Scientist: The most distinctive residue of this site is a glutamine in a target loop, surrounded by heavy-chain side chains. The target is a GDSL-like lipase/acylhydrolase from Streptococcus, possibly just one domain of it.

Its sequence is: MEIRKHDRIVFFGDSITEWGCDKSNPDSLGHGYVSIVAADLLDRSPELELHFYNRGVGGDKVQDLLNRVGDCLSCQPDAVILMVGINYVWHLVGKDGFAS

The starting antibody Fv is: VH: QVQLVQSGAEVKKPGSSVKVSCKASGYTRSNLYIHWVRQAPGQGLEWIGYILISNGYTEYNQNFKDKATITADESTNTAYMELSSLRSEDTAFYFCARNHSALDYWGQGTTVTVSS VL: DIQLTQSPSSLSASVGDRVTMSCKSSQSLYDSSNKVSYLAWYQQKPGKAPKLLIYWADRLESGVPSRFSGSGSGTDFTLTISSLQPEDIATYYCHQNKYGNTFGGGTKLEIK

A model of the two together, with the target as the first chain:
Amino acid sequence: MEIRKHDRIVFFGDSITEWGCDKSNPDSLGHGYVSIVAADLLDRSPELELHFYNRGVGGDKVQDLLNRVGDCLSCQPDAVILMVGINYVWHLVGKDGFAS
Amino acid sequence: QVQLVQSGAEVKKPGSSVKVSCKASGYTRSNLYIHWVRQAPGQGLEWIGYILISNGYTEYNQNFKDKATITADESTNTAYMELSSLRSEDTAFYFCARNHSALDYWGQGTTVTVSS
Amino acid sequence: DIQLTQSPSSLSASVGDRVTMSCKSSQSLYDSSNKVSYLAWYQQKPGKAPKLLIYWADRLESGVPSRFSGSGSGTDFTLTISSLQPEDIATYYCHQNKYGNTFGGGTKLEIK
Repeated sequence: MEIRKHDRIVFFGDSITEWGCDKSNPDSLGHGYVSIVAADLLDRSPELELHFYNRGVGGDKVQDLLNRVGDCLSCQPDAVILMVGINYVWHLVGKDGFAS
Repeated sequence: QVQLVQSGAEVKKPGSSVKVSCKASGYTRSNLYIHWVRQAPGQGLEWIGYILISNGYTEYNQNFKDKATITADESTNTAYMELSSLRSEDTAFYFCARNHSALDYWGQGTTVTVSS
Repeated sequence: DIQLTQSPSSLSASVGDRVTMSCKSSQSLYDSSNKVSYLAWYQQKPGKAPKLLIYWADRLESGVPSRFSGSGSGTDFTLTISSLQPEDIATYYCHQNKYGNTFGGGTKLEIK
């Protein structure tokens, strides 16, 4: 998975992705796996200045995520980390057929 | 080095439509977001909308939803903007630009002139 | 909708002067997790496409002269030219991309 300078990474998923998000702060990454992965990526490659966005919604199923893919793409991501239930995948926008 | 080249100037009659193209070259990734920006003569910049080339996802300024249609051809890395039901106030420069951190690469602009 | 208010609308200064201009946002553009404000500055000369000068409020774009700088966070932003040059005659626009996309009305900079 190739991540480049200033890439925008969106976490898209259900309650596990939303965990701990401050609903009054749309910038919130929460207190779950999203914040851990973001911190690890920043620690490994601080020179890239990666930006992270959390678009998890509690209770969402696959169809709900499909219906709100615009919440993800409106961030104009370079990569998407999709997590639904216990499954997750990395997508490079445009290469992996995301939202198609 | 990313380069955006737009189609040439257009002179159109009221009520017709026009389609402006924006071809990207020198870009090696598939995450190409192309924005369209209008500038009427002597006026400021006005954001129209954008498209993700790879899948056709669009966002629009509400003021342009009934005027502009943005499409793309991934195979040629080209974005298109069609303006419908042209009126004299649609006379403007139209720019395309690539977004990453900001609008860092701009096309040269396309003049669209609407006159009777 | 986000409004960006630029001031002054026009400005005249001499070569060598320190020039400042303002952009104010109706809502905060600061991202508390990514720790940047999503505000950019563009220079546009007559008959030309805009050119990116500053992104994320204070980051200088590659190839832009170091006399240009941006400052501010949240709602109040400033573009500064430390020593005005003749080629800096242009209109300057701010632009936000946190909540959709909005351009300010521009500041026209003239020499003398």

What evidence do we have?

Colleague: Every structure and effect here is computed, and none comes from a binding measurement. H: and L: mark the antibody's heavy and light chains, and target residues have no prefix. Numbering is sequential along each chain, so that glutamine is Q76. Each candidate is compared with the current lead, initially the starting Fv.

Scientist: What does H:N99F do in CDR-H3?

Colleague: It is expected to enhance affinity, and becomes the current lead. The asparagine hydrogen-bonds to Q76, whereas phenylalanine lies against both Q76 and R8. Covering these long side chains with a ring probably outweighs the lost bonds, which include one from L:Y38 to H51.

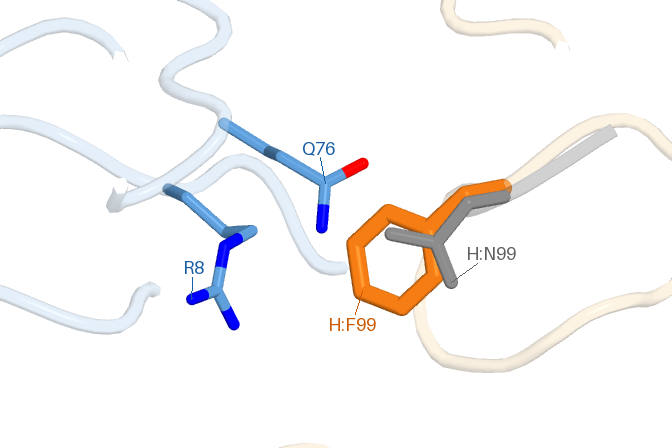
H:N99F beside R8 and Q76, with the old side chain gray, the new one orange and target residues blue. Each close-up shows one of several predicted models, with close polar atoms joined by dashes; the discussion ignores those that don't recur across predictions.

Scientist: And H:S30R in CDR-H1?

Colleague: Predicted binding is essentially unchanged, so serine stays. It bonds to the backbone of V93 and K95 and rests on G94, while arginine only grazes that loop. Those bonds seem dispensable.

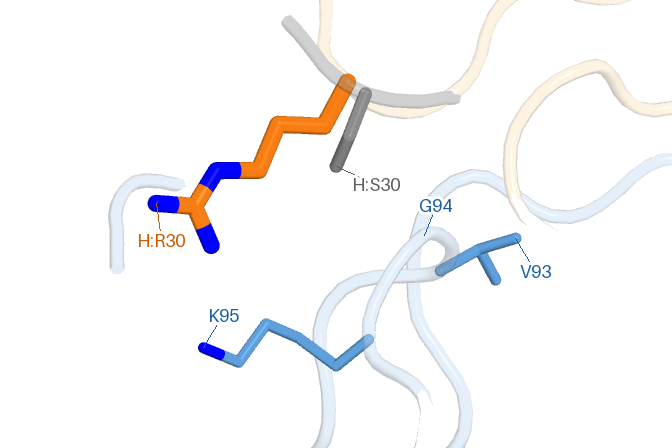
H:S30R beside V93, G94 and K95.

Scientist: What about L:W56L+L:K98H, in CDR-L2 and CDR-L3?

Colleague: The predicted effect is negative. Leucine keeps tryptophan's contacts with H6 and H51 but misses E49. Histidine trades lysine's salt bridge to D27 for a hydrogen bond, and L:S32 loses its bonds to N25 and D27. Either the smaller surface or the lost charge could be responsible.

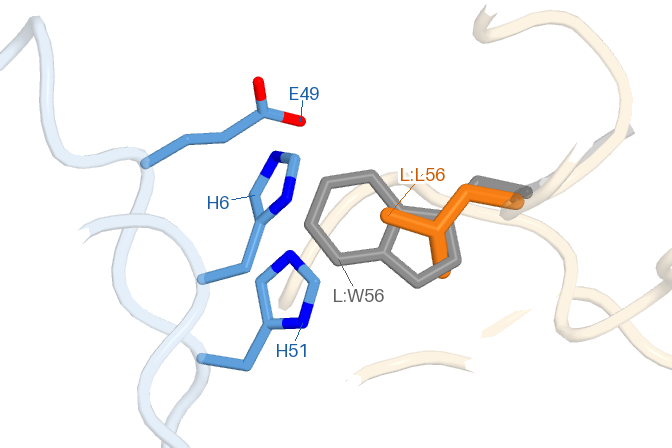
L:W56L beside H6, E49 and H51.

Scientist: How does H:S101D+L:S33A fare?

Colleague: It is expected to be a stronger binder and takes over as the current lead. In CDR-H3, aspartate keeps serine's hydrogen bond to H6 and also presses against it, though H:H100 loses its contacts. In CDR-L1, alanine gives up a bond to the D27 backbone but nestles against D27 and L29. A carboxylate suits histidine and a methyl suits leucine, so either may help.

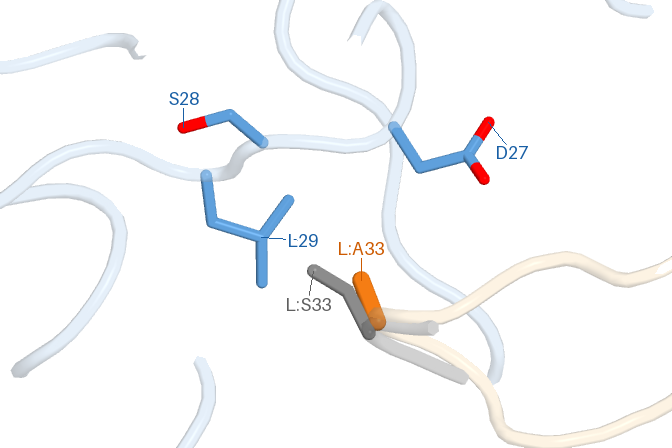
L:S33A beside D27, S28 and L29.

Scientist: What happens with H:R29G in CDR-H1?

Colleague: Predicted binding stays about level, and the mutation is not kept. Arginine forms a salt bridge with D7 and bonds to the E2 backbone, but also lies against the positive R4. Glycine hardly reaches the target, so attraction and repulsion may have been cancelling.

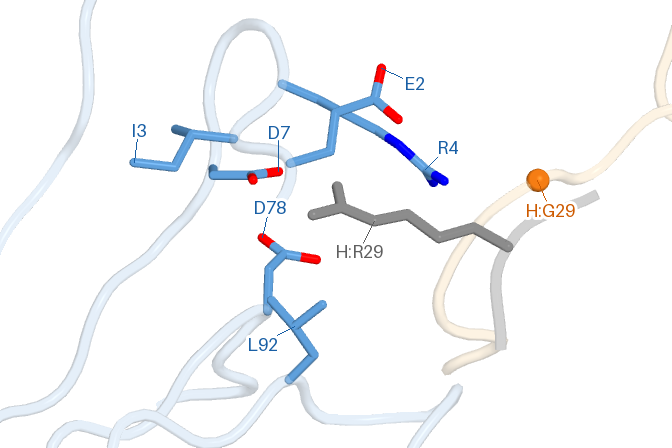
H:R29G near E2, R4 and D7.

Scientist: And L:N34H+L:K98A?

Colleague: That gives a large predicted loss. In CDR-L1, L:N34 fits against H51 and F52 and bonds to the F52 backbone, while L:K98 pairs with D27. The candidate cannot be placed reliably, so its new contacts are unknown. Disturbing polar anchors on both the strand and the loop is a plausible cause.

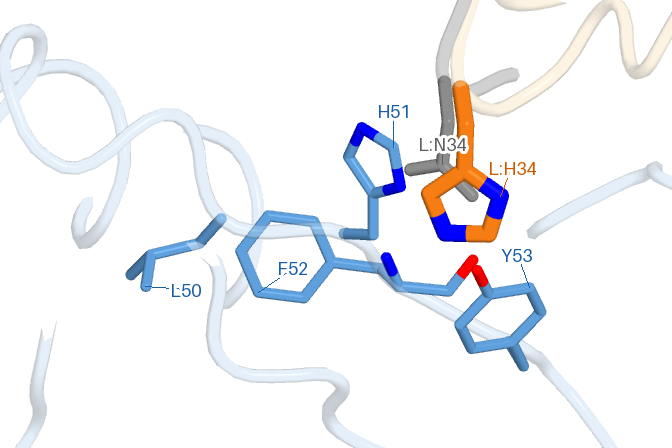
L:N34H laid onto the earlier design's pose, beside H51, F52 and Y53.

Scientist: What of H:Y33L+L:Y38V, in CDR-H1 and CDR-L1?

Colleague: It is expected to reduce affinity sharply. H:Y33 covers Q76 and P77 and bonds to the P77 backbone, whereas leucine keeps only the Q76 contact. L:Y38 touches and bonds to Y53, but valine makes no lasting contact. Both replacements lack tyrosine's reach and hydroxyl, and this candidate cannot separate their effects.

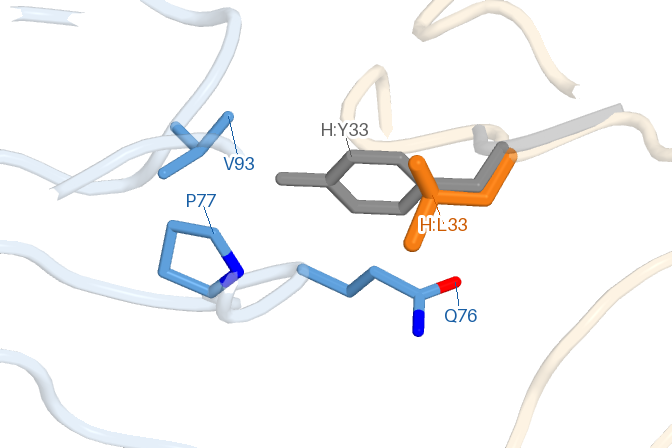
H:Y33L beside Q76, P77 and V93.

Scientist: How about H:Y57R+L:N34D+L:Y55F?

Colleague: Predicted binding is greatly reduced, and no dependable pose emerges. In the current lead, H:Y57 of CDR-H2 lies on the helix at G70 and L73, L:N34 bonds to the F52 backbone, and the framework residue L:Y55 touches H6. Arginine may suit that helical patch poorly, and aspartate lacks asparagine's hydrogen-bond donor, but neither explanation is isolated.

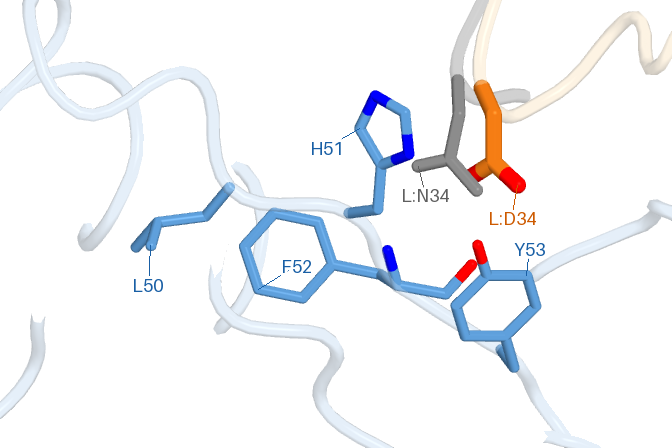
L:N34D laid onto the earlier design's pose, beside H51, F52 and Y53.

Scientist: And H:L52A+H:D101P+L:S32E?

Colleague: The predicted effect is strongly negative. Shortening H:L52 in CDR-H2 loses the hydrophobic contact with V93. Proline still touches H6 but loses aspartate's bond to it. In CDR-L1, glutamate keeps serine's bond to N25, loses the backbone bond to D27 and brings negative charge near that acid. New contacts from H:H100 and H:Y57 evidently do not compensate.

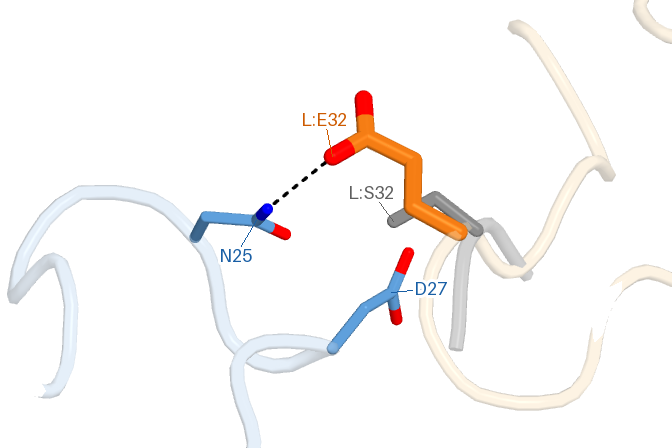
L:S32E beside N25 and D27.

Scientist: What does H:S30A+L:Y38F do?

Colleague: There is no clear predicted change, so the current lead stands. Alanine rests against G94 and K95 without serine's backbone bonds. Phenylalanine loses tyrosine's bond to Y53 and leans on H51 instead. Neither hydroxyl appears essential.

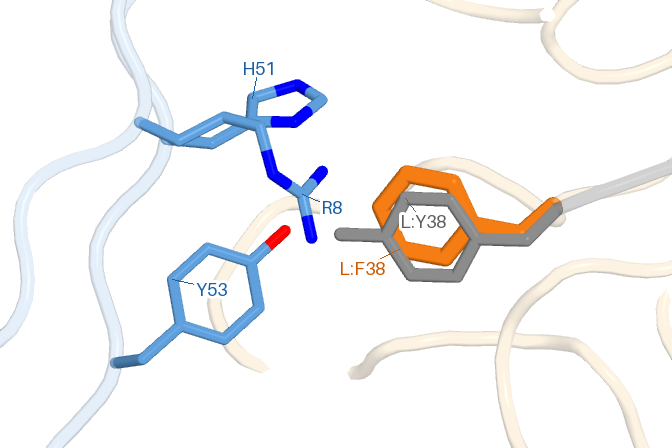
L:Y38F beside R8, H51 and Y53.

Scientist: What about H:R29G+H:Y50F+L:D31H?

Colleague: Predicted binding is improved, making this the current lead. Glycine again drops arginine's mixed charge interactions. In CDR-H2, phenylalanine stays against Q76 without tyrosine's bond to the L73 backbone, and nearby H:E59 now touches S74. In CDR-L1, histidine replaces an aspartate close to D27 and contacts both D27 and Y53. Since H:R29G alone makes little difference, the others probably matter more, with relief of acid-to-acid repulsion a plausible reason.

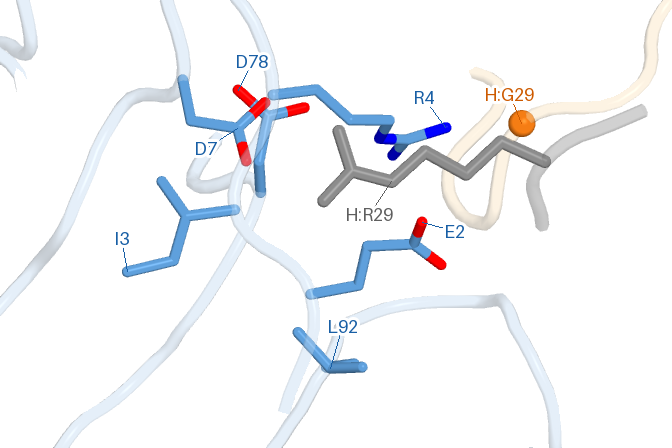
H:R29G near E2, R4 and D7.

Scientist: And H:Y33D+H:L52V+L:A33K?

Colleague: It is expected to be a far weaker binder, and its placement is too uncertain to read contacts from. The mutations remove the ring over Q76 and P77, shorten the side chain meeting V93, and put a long, charged residue where alanine meets L29. Each could spoil a close nonpolar fit.

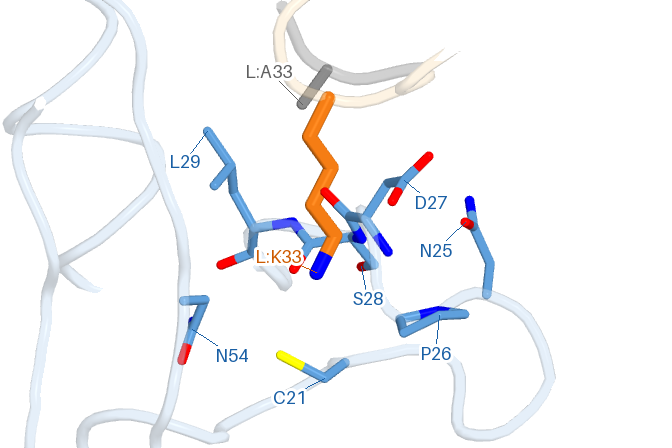
L:A33K laid onto the earlier design's pose, near N25, D27 and L29.

Scientist: How does H:G29S+L:Y38T compare?

Colleague: Predicted binding is about the same, and neither is adopted. Serine adds a hydrogen bond to R4, which glycine only brushes. Threonine loses tyrosine's bonds to H51 and Y53 and has no stable contact. The effects might offset each other, or L:Y38 may be dispensable, which would point to H:Y33L in the earlier pairing with L:Y38V.

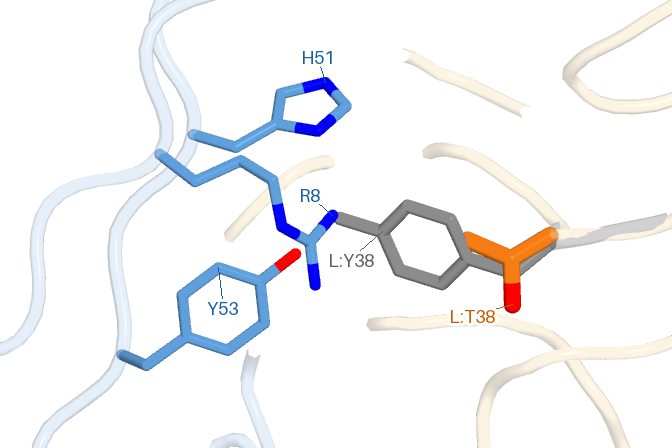
L:Y38T beside R8, H51 and Y53.

Scientist: What does L:H31Y do on its own?

Colleague: It brings a predicted loss. Tyrosine keeps histidine's contacts with D27 and Y53 and adds a bond to the F52 backbone, while L:W56 slips off E49. The contacts offer no clear explanation, though the larger ring may fit less comfortably.

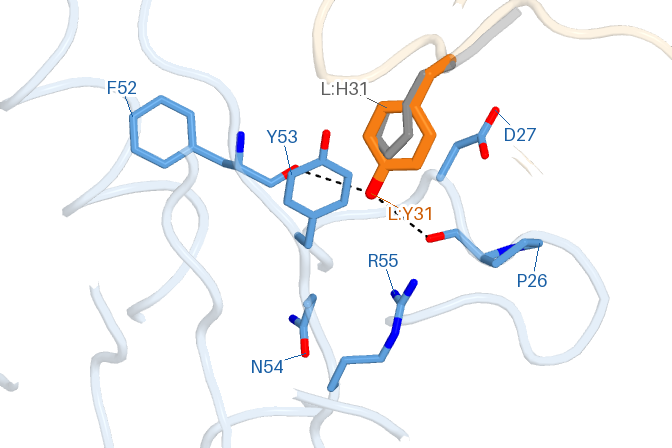
L:H31Y beside D27, F52 and Y53.

Scientist: And L:S32K+L:N34W?

Colleague: Affinity is expected to fall steeply, and the pose is unresolved. The original serine bonds to N25 and D27, and the asparagine to the F52 backbone. Both replacements are much bulkier and may not fit where CDR-L1 approaches the target so closely.

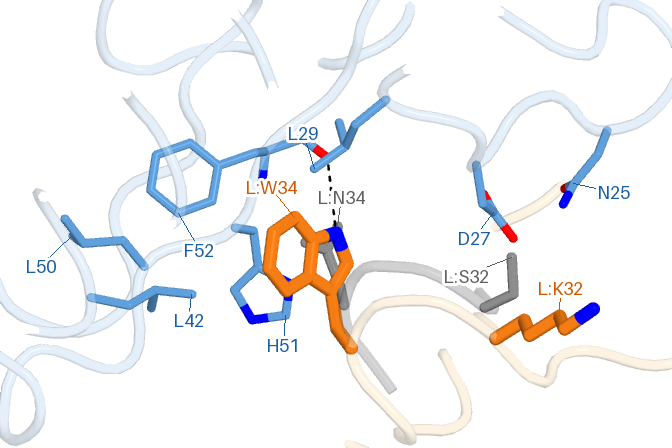
L:S32K+L:N34W near N25, D27, H51 and F52.

Scientist: What about H:F50G+L:Y55M?

Colleague: Predicted binding is reduced. Glycine removes the ring against Q76. Methionine touches H6 as tyrosine does, but H:D101 loses its bond to that histidine. Poorer coverage of Q76 or the disturbance at H6 could account for it.

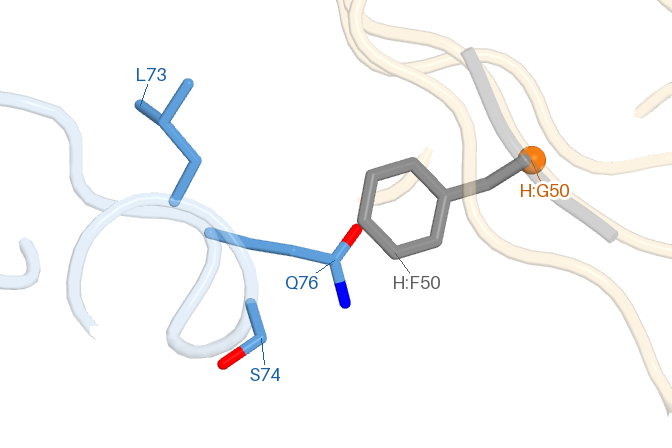
H:F50G beside L73, S74 and Q76.

Scientist: How does H:E59P+L:Y30T fare?

Colleague: It carries a large predicted loss. Proline in CDR-H2 gives up glutamate's contact with S74, while in CDR-L1 tyrosine and threonine alike only skim D27. Such small contact changes explain little, so the mutations may instead disturb the antibody's own shape.

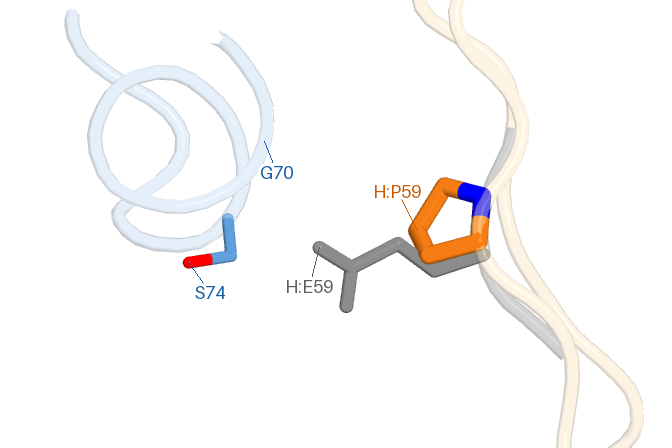
H:E59P near G70 and S74.

Scientist: And H:H35T+H:Y57I+L:Y38F?

Colleague: It is expected to be a much weaker binder. In CDR-H1, threonine loses histidine's hydrogen bond to Q76. Isoleucine keeps tyrosine's contact with L73 but not G70. Phenylalanine touches H51 and Y53 without bonding to them. Because L:Y38F is tolerated alongside H:S30A, the heavy-chain mutations are the likelier cause.

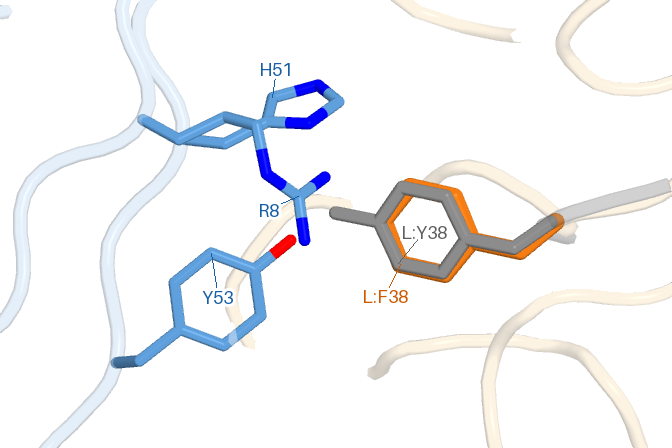
L:Y38F beside R8, H51 and Y53.

Scientist: Which design comes out best overall?

Colleague: The one carrying H:R29G+H:Y50F+H:N99F+H:S101D+L:D31H+L:S33A. It is expected to be a far stronger binder than the start, although its modelled interface is only moderately confident.

Its sequence is: VH: QVQLVQSGAEVKKPGSSVKVSCKASGYTGSNLYIHWVRQAPGQGLEWIGFILISNGYTEYNQNFKDKATITADESTNTAYMELSSLRSEDTAFYFCARFHDALDYWGQGTTVTVSS VL: DIQLTQSPSSLSASVGDRVTMSCKSSQSLYHSANKVSYLAWYQQKPGKAPKLLIYWADRLESGVPSRFSGSGSGTDFTLTISSLQPEDIATYYCHQNKYGNTFGGGTKLEIK

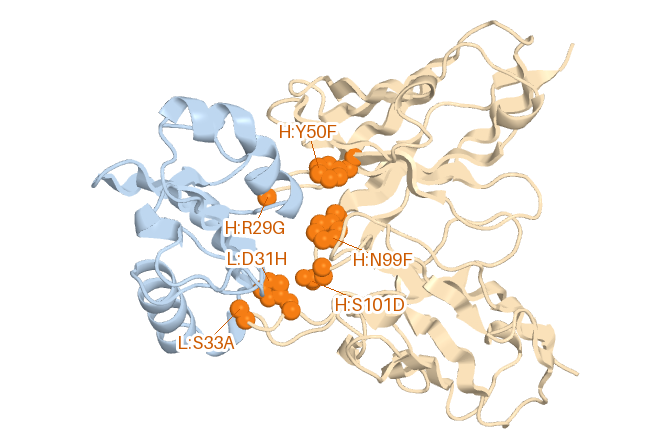
The whole final complex, with the target pale blue, the binder pale orange and side chains that differ from the start as orange spheres.

Scientist: So what does this target want from a binder?

Colleague: The predictions favor aromatic rings around Q76, from H:Y33, H:F50 and H:F99, with H:H35 supplying a hydrogen bond. H:F99 is the only gain traced to a single mutation, so most other preferences are inferred from combinations. Nearby, H:Y57 covers G70 and L73, and hydrophobic H:L52 meets V93. At H6, the favored arrangement is H:D101 as a hydrogen-bond partner, with L:Y55 and L:W56 alongside.

Around D27, the predictions favor histidine at L:31, small residues at L:32 and L:33, and a positive L:K98. L:N34 is worth keeping against the F52 backbone, since every candidate replacing it loses a reliable pose, though always with other mutations present. H:29, H:30 and probably L:38 are more forgiving.

The predictions argue against shrinking the rings around Q76, adding bulk or acid to CDR-L1 positions 31 to 34, and pairing proline at H:59 with loss of L:Y30. An extra hydrogen bond alone is no reason to expect stronger binding.